# Designing a nanobody against a toxin-antitoxin translational repressor

The target is the cytotoxic translational repressor of a toxin-antitoxin stability system from Eubacteriales.

Target sequence: MRFVTTEKFERSFNRLSNQHALAVEKAIRMLTENTKHPSLRVKRVKGTKDIWEASATRSLRITFRFLAPDLIQLRNVGTHEQVFRPPY

Starting nanobody, numbered sequentially: QWQLVESGGGLVQAGGSLRLSCTASGFTVSSYNMAWYRQTAGNEREWVAFITDDGDIGYAKSVKGRFTISRDNAKNTVYLQMNSLKPEDTAVYYCATAEPPESDEVEYHWGQGTPVTVSS

Predicted complex (target, then binder):
């Protein structure tokens, strides 16, 4: 599984503490290995066509979408309130 | 029910250009994310370019600056304009999409491919 990022993802990621950035990097590696890893709690965001969420920690979420076979787009990262607002 | 048909492949000399077309039926290309892949002999398919439903575009490093993805919603078609072609671009080119599922599984749709040969 390969990934690309949005500018919003890059900016949100750069605002994270070092400890949170390491947790998010681990979650991204797990996502690219297997989107069904139980600790990621991957699920589609209700009310969206193709936005998915994964948990990097108890409080940190990554929003992403499947672009095509073997390719995902990381869209945003942050707390639930920060990421679960349009356009995700 | 969803179908993708590629066309426009062929033989071209190095430095030349081709435009590939991917025509969809059963869905509207502007409502979904679309991508081009290519496959060389003995290798796995590799991603080449994408265009999203909201207009984001990306390219693999090996083609950036030479290839352009676009779409024509009236024709329900996605294009790959390939300029400055190199022998290394020789491959079968596929378009693909991810169908948003009703369940937690994503469904993928592929075209049958269009061969491109770039001669030196």
């Amino acid at each position: 599984m390969r990934f690309v990022t949005t500018e919003k993802f890059e900016r949100s990621f750069n605002r994270l503490s070092n400890q949170h950035a390491l947790a998010v990097e681990k979650a991204i590696r797990m996502l690219t290995e297997n989107t069904k890893h139980p600790s990621l709690r991957v699920k589609r965001v209700k009310g969206t066509k193709d936005i998915w969420e994964a948990s990097a920690t108890r409080s940190l979420r990554i929003t992403f979408r499947f672009l095509a076979p073997d390719l995902i787009q990381l869209r945003n990262v942050g707390t639930h309130e920060q990421v679960f607002r349009p356009p995700y | 029910q969803w179908q993708l048909v590629e066309s426009g492949g062929g033989l071209v000399q190095a430095g030349g250009s081709l435009r590939l077309s991917c025509t969809a039926s059963g869905f509207t290309v502007s409502s979904y994310n679309m991508a081009w892949y290519r496959q060389t002999a003995g290798n796995e398919r590799e991603w080449v370019a994408f265009i999203t439903d909201d207009g984001d575009i990306g390219y693999a490093k090996s083609v950036k600056g030479r290839f352009t993805i676009s779409r024509d919603n009236a024709k329900n078609t996605v294009y790959l304009q390939m300029n400055s072609l190199k022998p290394e671009d020789t491959a079968v080119y596929y378009c693909a999409t991810a169908e948003p599922p009703e369940s937690d599984e994503v469904e993928y749709h592929w075209g049958q491919g269009t061969p491109v040969t770039v001669s030196s």

All structures, and all verdicts on whether a change helps, harms or preserves binding, are computed rather than measured.

## Mutant 1: Glu105Trp + Tyr108Leu

The starting nanobody is the first template. In its CDR3 loop, Glu105 forms a salt bridge with target Lys36, and Tyr108 rests on target Ala68 and Pro69. The mutant is predicted to bind far worse and cannot be placed reliably on the target. Losing the charge pair, the aromatic ring or both could be responsible.

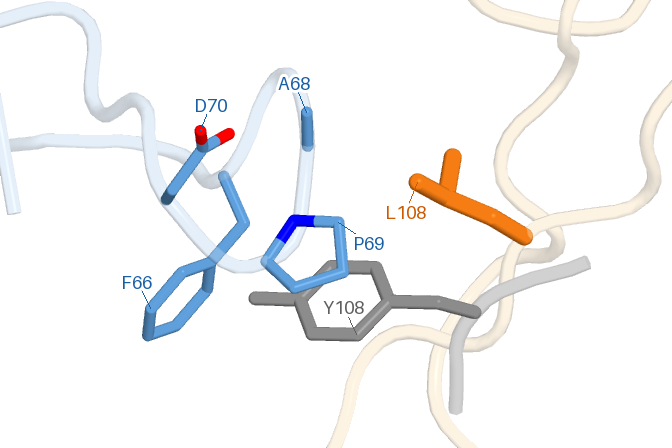
Tyr108Leu near target Phe66, Ala68, Pro69 and Asp70, with the old side chain gray, the new one orange and target residues blue. Throughout, dashed lines are the polar contacts of just the one model drawn; the text counts only contacts that most of the models share.

## Mutant 2: Asn33Leu + Thr97Phe

In CDR1, Asn33 hydrogen-bonds to the backbone of target Phe66 and lies against target Leu67. In CDR3, Thr97 grazes target Pro69. The pair ranks far lower, with no dependable binding geometry. A leucine side chain cannot hydrogen-bond, and phenylalanine may need more room than is available.

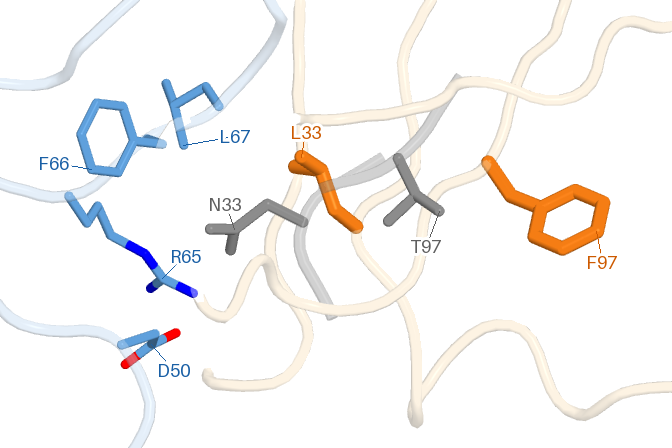
Asn33Leu + Thr97Phe with target Asp50, Arg65, Phe66 and Leu67.

## Mutant 3: Thr52Leu + Tyr108Leu

Binder Thr52, in CDR2, touches and hydrogen-bonds to target Arg65, while Tyr108 covers target Ala68 and Pro69. These changes are predicted to be severely damaging, and the complex is uncertain. Tyr108Leu, shared with mutant 1, is a suspect, although neither mutant isolates it.

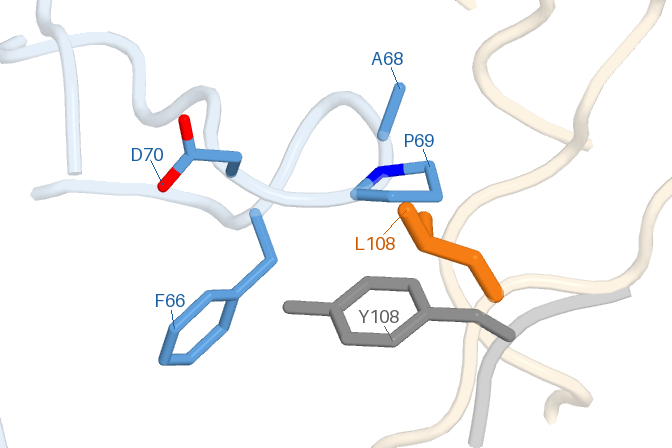
Tyr108Leu laid onto the template's pose, with target Phe66, Ala68, Pro69 and Asp70.

## Mutant 4: Asn33Ser + Asp56Glu

Asn33 contacts target Leu67 and the Phe66 backbone; Asp56, in CDR2, hydrogen-bonds to target Gln73. The modelled interaction gets stronger, and this mutant becomes the template. Ser33 keeps the packing without the hydrogen bond, which therefore seems dispensable. Glu56 still bonds to target Gln73. No new contact explains the gain.

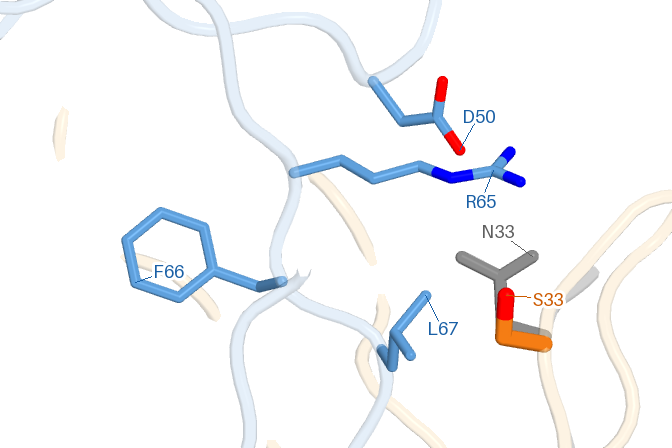
Asn33Ser with target Asp50, Arg65, Phe66 and Leu67.

## Mutant 5: Pro101Gln + Ser103Ile

In CDR3, the backbone of Pro101 hydrogen-bonds to target Arg44, and Ser103 has no lasting contact. The changes are predicted to be tolerated, ranking about level, so the template stays. Gln101 keeps the bond, presumably because it needs only backbone atoms. Ile103 brushes target Arg44, which also gains a bond from the backbone of binder Glu102. Lost contacts with target Lys49 and Lys36 may offset this.

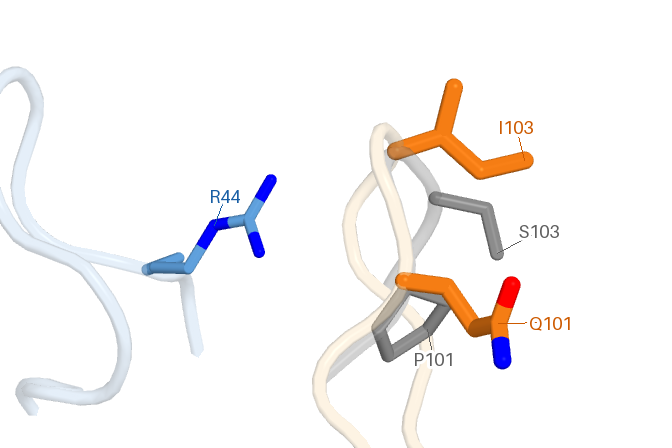
Pro101Gln + Ser103Ile with target Arg44.

## Mutant 6: Phe50Met + Thr52Trp

In CDR2, Phe50 covers a hydrophobic patch of target Val4, Leu67 and Leu71, and binder Thr52 now also meets Leu67. Predicted binding is far worse, and no convincing arrangement emerges. Tryptophan may be too bulky here, though methionine's share is unknown.

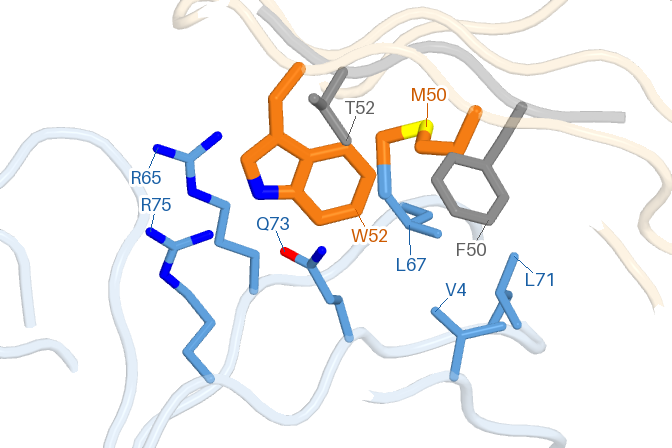
Phe50Met + Thr52Trp with target Val4, Arg65, Leu67, Leu71, Gln73 and Arg75.

## Mutant 7: Phe50Tyr + Ala96Trp

Binder Phe50 sits on that same patch, and framework Ala96 touches target Pro69. This mutant ranks far below the template, without a trustworthy placement. Burying a hydroxyl among hydrocarbon side chains could be costly, as could forcing tryptophan into an alanine's space.

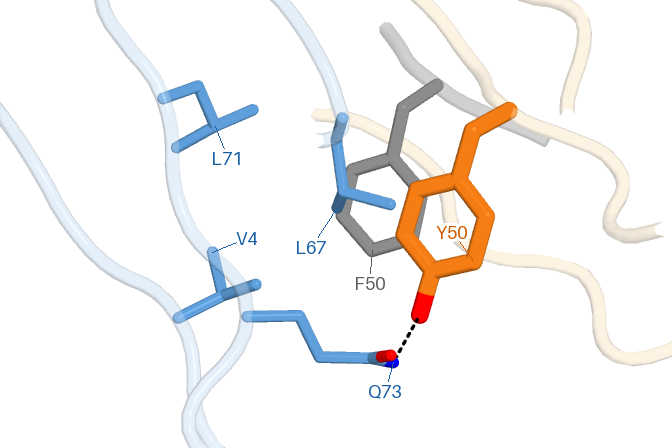
Phe50Tyr with target Val4, Leu67, Leu71 and Gln73.

## Mutant 8: Val106Leu + Tyr108Phe

In CDR3, Val106 nestles against target Trp52 and Phe66, and Tyr108 against target Ala68 and Pro69. The modelled interaction gets weaker. Leu106 additionally reaches target Thr35, while Phe108 exchanges target Ala68 for Phe66. Binder Tyr37 shifts its hydrogen bonding from target Pro69 to Asp70, and CDR2 loses some packing. Even conservative changes can apparently disturb the fit elsewhere.

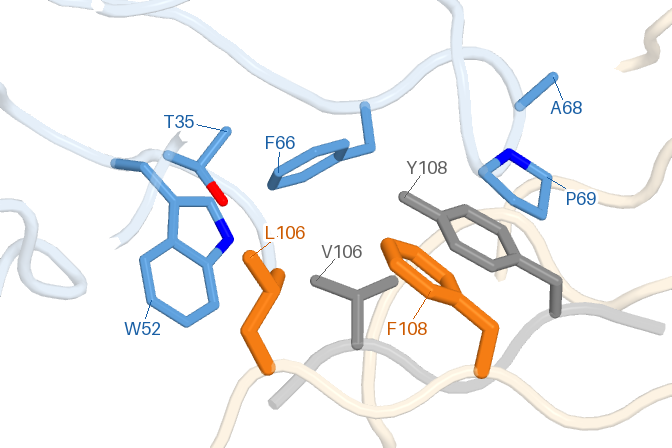
Val106Leu + Tyr108Phe with target Thr35, Trp52, Phe66, Ala68 and Pro69.

## Mutant 9: Val106Ile + Tyr108Val

The same binder positions change, Val106 facing the target's aromatic rings and Tyr108 its Ala68 and Pro69. The result is predicted to bind far worse, with a geometry too uncertain to interpret. Valine is plausibly too short to replace the tyrosine ring, but isoleucine may contribute.

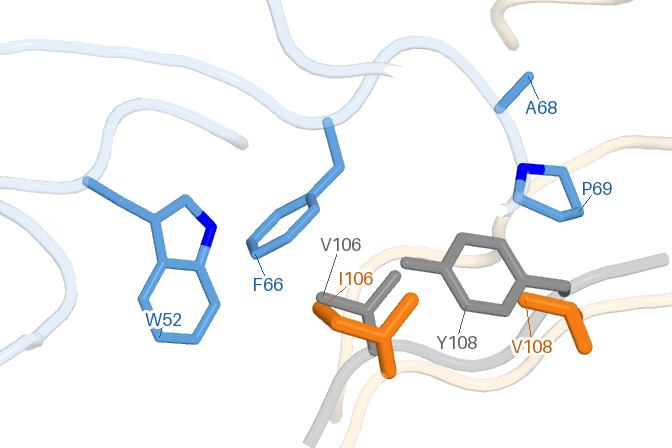
Val106Ile + Tyr108Val with target Trp52, Phe66, Ala68 and Pro69.

## Mutant 10: Pro100Tyr + Pro101Leu

In CDR3, Pro100 leans on target Lys49, and the Pro101 backbone bonds to target Arg44. The pair is predicted to be advantageous and enters the template. Tyr100 lies against target Asp50, Trp52 and Phe66 and hydrogen-bonds to the Phe66 backbone. Leu101 retains the bond to target Arg44, with which binder Asp104 gains packing and a salt bridge. Tyrosine probably suits this site by offering both a ring and a hydroxyl; removing the prolines may also let the loop settle.

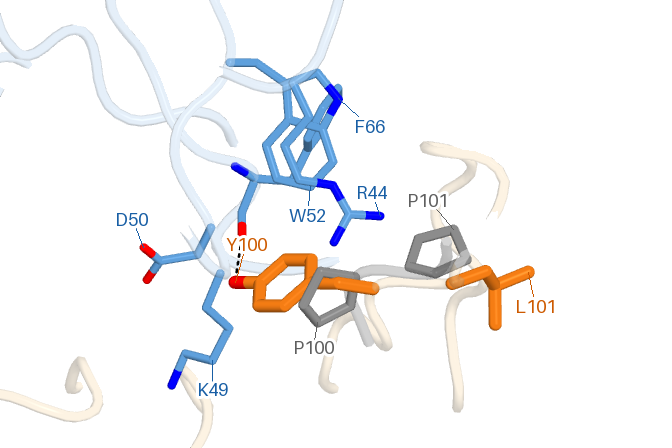
Pro100Tyr + Pro101Leu with target Arg44, Lys49, Asp50, Trp52 and Phe66.

## Mutant 11: Ser33Pro + Tyr100Val

Ser33 touches target Leu67, and Tyr100 spans target Asp50, Trp52 and Phe66. The mutant ranks lower. Pro33 preserves its contact, but Val100 cannot reach target Phe66, and binder Leu101 loses its backbone bond. The shorter side chain is a likely cause, though proline could also constrain CDR1.

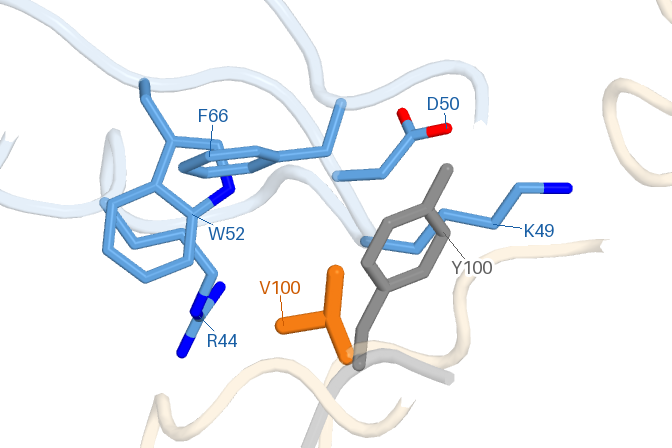
Tyr100Val with target Arg44, Lys49, Asp50, Trp52 and Phe66.

## Mutant 12: Asp53Trp + Val106Glu

Asp53, in CDR2, forms salt bridges with target Lys49 and Arg65 but sits near the like-charged target Asp50. Val106 contacts target Trp52 and Phe66. The modelled interaction becomes much weaker. Trp53 touches target Lys49 and hydrogen-bonds to target Asp50, but the salt bridges vanish, and Glu106 only skims target Phe66. A carboxylate is probably a poor partner for that aromatic surface.

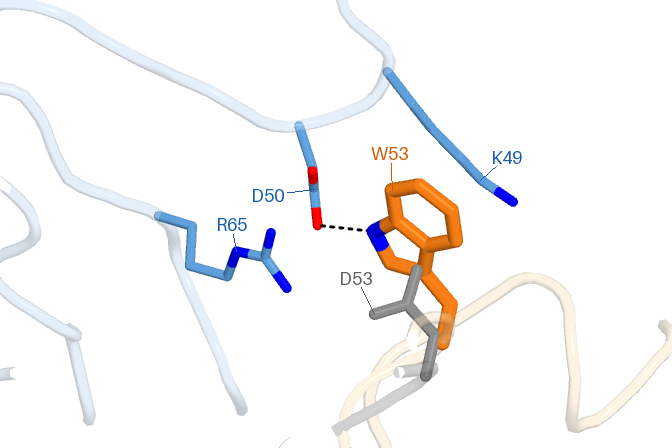
Asp53Trp with target Lys49, Asp50 and Arg65.

## Mutant 13: Tyr100Ile + Leu101Ile

Tyr100 engages target Asp50, Trp52 and Phe66, and the Leu101 backbone holds target Arg44. The changes are predicted to be damaging. Ile100 keeps only target Trp52, and Ile101 has no persistent contact. Isoleucine lacks tyrosine's reach and hydroxyl, and branching close to the backbone may reshape the loop.

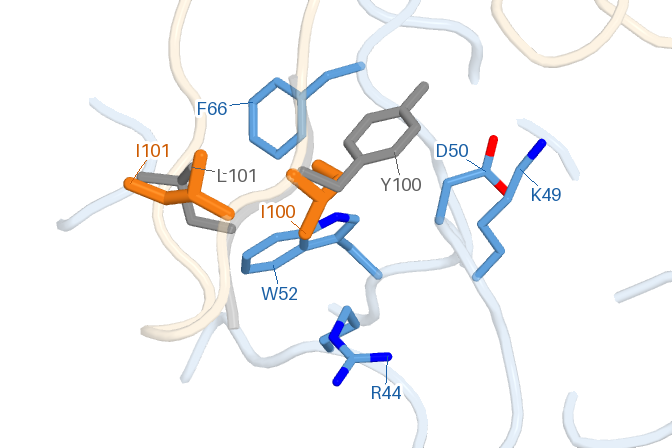
Tyr100Ile + Leu101Ile with target Arg44, Lys49, Asp50, Trp52 and Phe66.

## Mutant 14: Phe50Val + Asp53Lys

Binder Phe50 covers target Val4, Leu67 and Leu71, while Asp53 pairs with target Lys49 and Arg65, close to target Asp50. This mutant is predicted to bind better and takes over as the template. Val50 still meets both leucines. Lys53 forms a salt bridge with target Asp50 and lies along target Arg65 despite their like charges, and binder Asp54 gains a salt bridge to target Arg75. The new pairings may outweigh those lost, though valine's contribution cannot be separated.

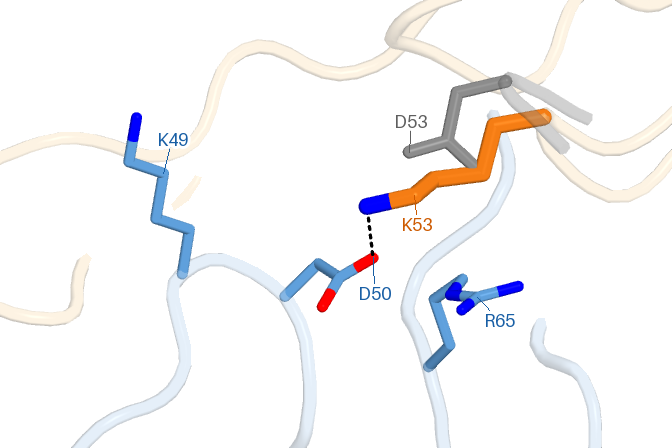
Asp53Lys with target Lys49, Asp50 and Arg65.

## Mutant 15: Thr97Ser + Ala98Ile

Early in CDR3, Thr97 and Ala98 only lightly touch the target stretch from Phe66 to Pro69. Replacing them ranks far lower and yields no reliable complex. Such faint contacts do not explain the drop; perhaps these residues support the loop's shape.

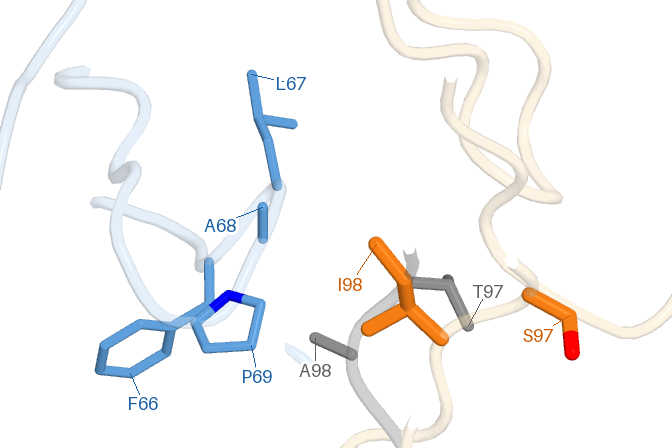
Thr97Ser + Ala98Ile with target Phe66, Leu67, Ala68 and Pro69.

## Mutant 16: Lys53Glu + Tyr100Asn

Lys53 pairs with target Asp50, and Tyr100 fits against target Lys49, Asp50, Trp52 and Phe66. The modelled interaction weakens. Glu53 bridges to target Arg65 but brings negative charge near target Asp50, and binder Asp54 loses target Arg75. Asn100 hydrogen-bonds to target Trp52 yet misses Phe66. Repulsion and reduced packing may both matter.

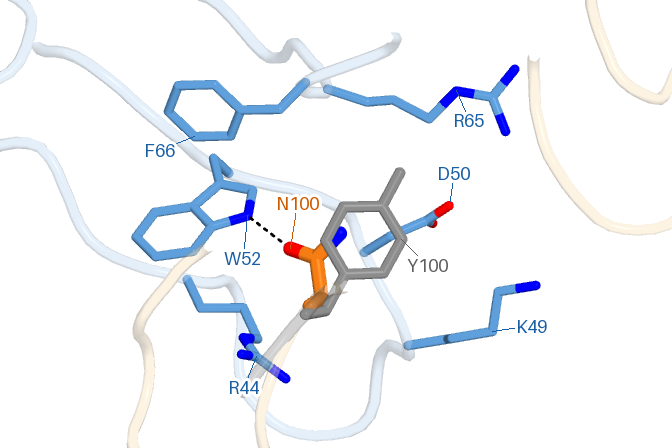
Tyr100Asn with target Arg44, Lys49, Asp50, Trp52, Arg65 and Phe66.

## Mutant 17: Asp104Ser + Tyr108Arg

Asp104 forms a salt bridge with target Arg44, and Tyr108 rests on target Ala68 and Pro69. The pair is predicted to be highly damaging. Ser104 loses that bridge, Arg108 makes one with target Asp70, and the nanobody shifts, shedding framework contacts with target Ala68 and Arg2. New charge pairs apparently cannot compensate for the disturbed fit.

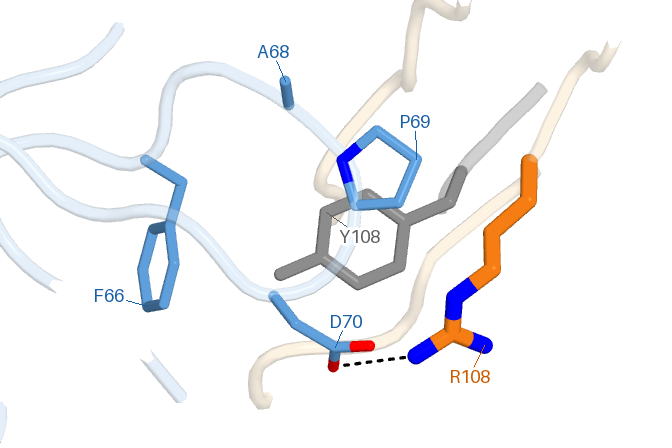
Tyr108Arg with target Phe66, Ala68, Pro69 and Asp70.

## Mutant 18: Glu105Val + Val106Leu

Glu105 now merely brushes target Lys36 and Arg44, while Val106 sits against target Trp52 and Phe66. This mutant ranks below the template. Val105 makes no stable contact, binder Leu106 and Tyr100 both lose target Trp52, and Leu101 loses its bond to target Arg44. As in mutant 8, leucine may crowd a space that valine fits.

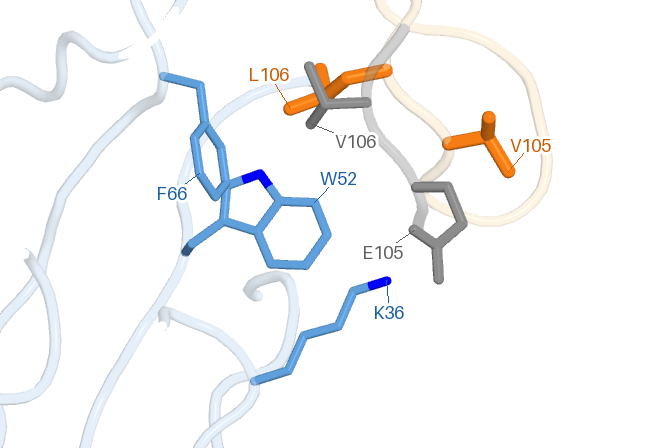
Glu105Val + Val106Leu with target Lys36, Trp52 and Phe66.

## Mutant 19: Lys53Asp + Glu102Ser

Lys53 bridges to target Asp50, and Glu102, in CDR3, grazes target Arg44. Binding is predicted to be worse. Asp53 pairs with target Arg65 but again faces target Asp50, binder Asp54 loses target Arg75, and Ser102 has no steady partner. The echo of mutant 16 suggests that this site prefers lysine to an acid.

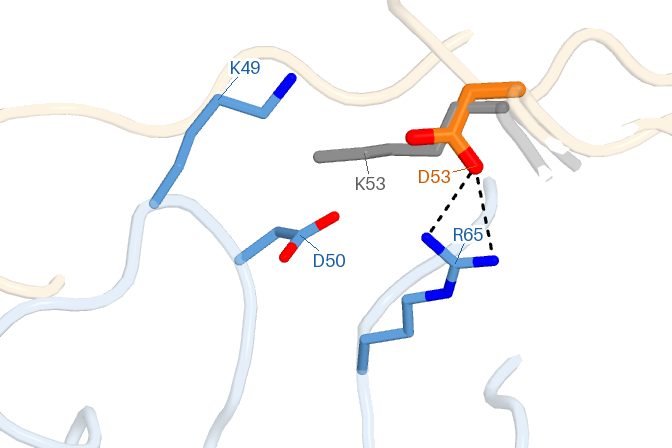
Lys53Asp with target Lys49, Asp50 and Arg65.

## The final design

Mutant 14 is the best overall and is predicted to bind far better than the start. It carries Asn33Ser + Phe50Val + Asp53Lys + Asp56Glu + Pro100Tyr + Pro101Leu.

Final sequence: QWQLVESGGGLVQAGGSLRLSCTASGFTVSSYSMAWYRQTAGNEREWVAVITKDGEIGYAKSVKGRFTISRDNAKNTVYLQMNSLKPEDTAVYYCATAEYLESDEVEYHWGQGTPVTVSS

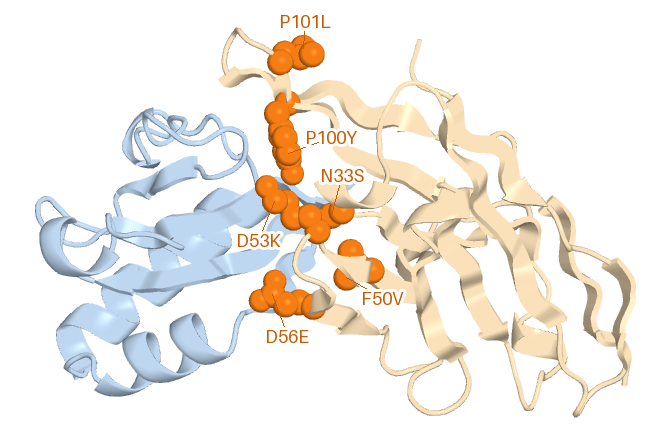
The final complex, target pale blue and binder pale orange, with side chains that differ from the start as orange spheres.

## What this target wants from a binder

Because the changes come in pairs, preferences at single positions are inferences. The predictions favor close hydrophobic packing along the target from Phe66 to Leu71. Binder Tyr37, Ala96, Tyr108 and Trp110 surround target Pro69, compact Ser33, Val50 and Thr52 meet target Leu67, and Trp47 covers target Arg2, Val4 and Leu71. Against target Trp52 and Phe66, they favor tyrosine's ring and hydroxyl at binder position 100 and a small, nonpolar valine at 106.

Around this core, they favor matched charges: Lys53 for target Asp50, Asp54 for target Arg65 and Arg75, Glu56 for target Arg75, and Asp104 for target Arg44, which the binder backbone at 101 also holds.

They argue against bulky residues at binder positions 52 and 96 to 98, acids at 53 or 106, a larger side chain at 106, and the replacements tried for Tyr100 and Tyr108.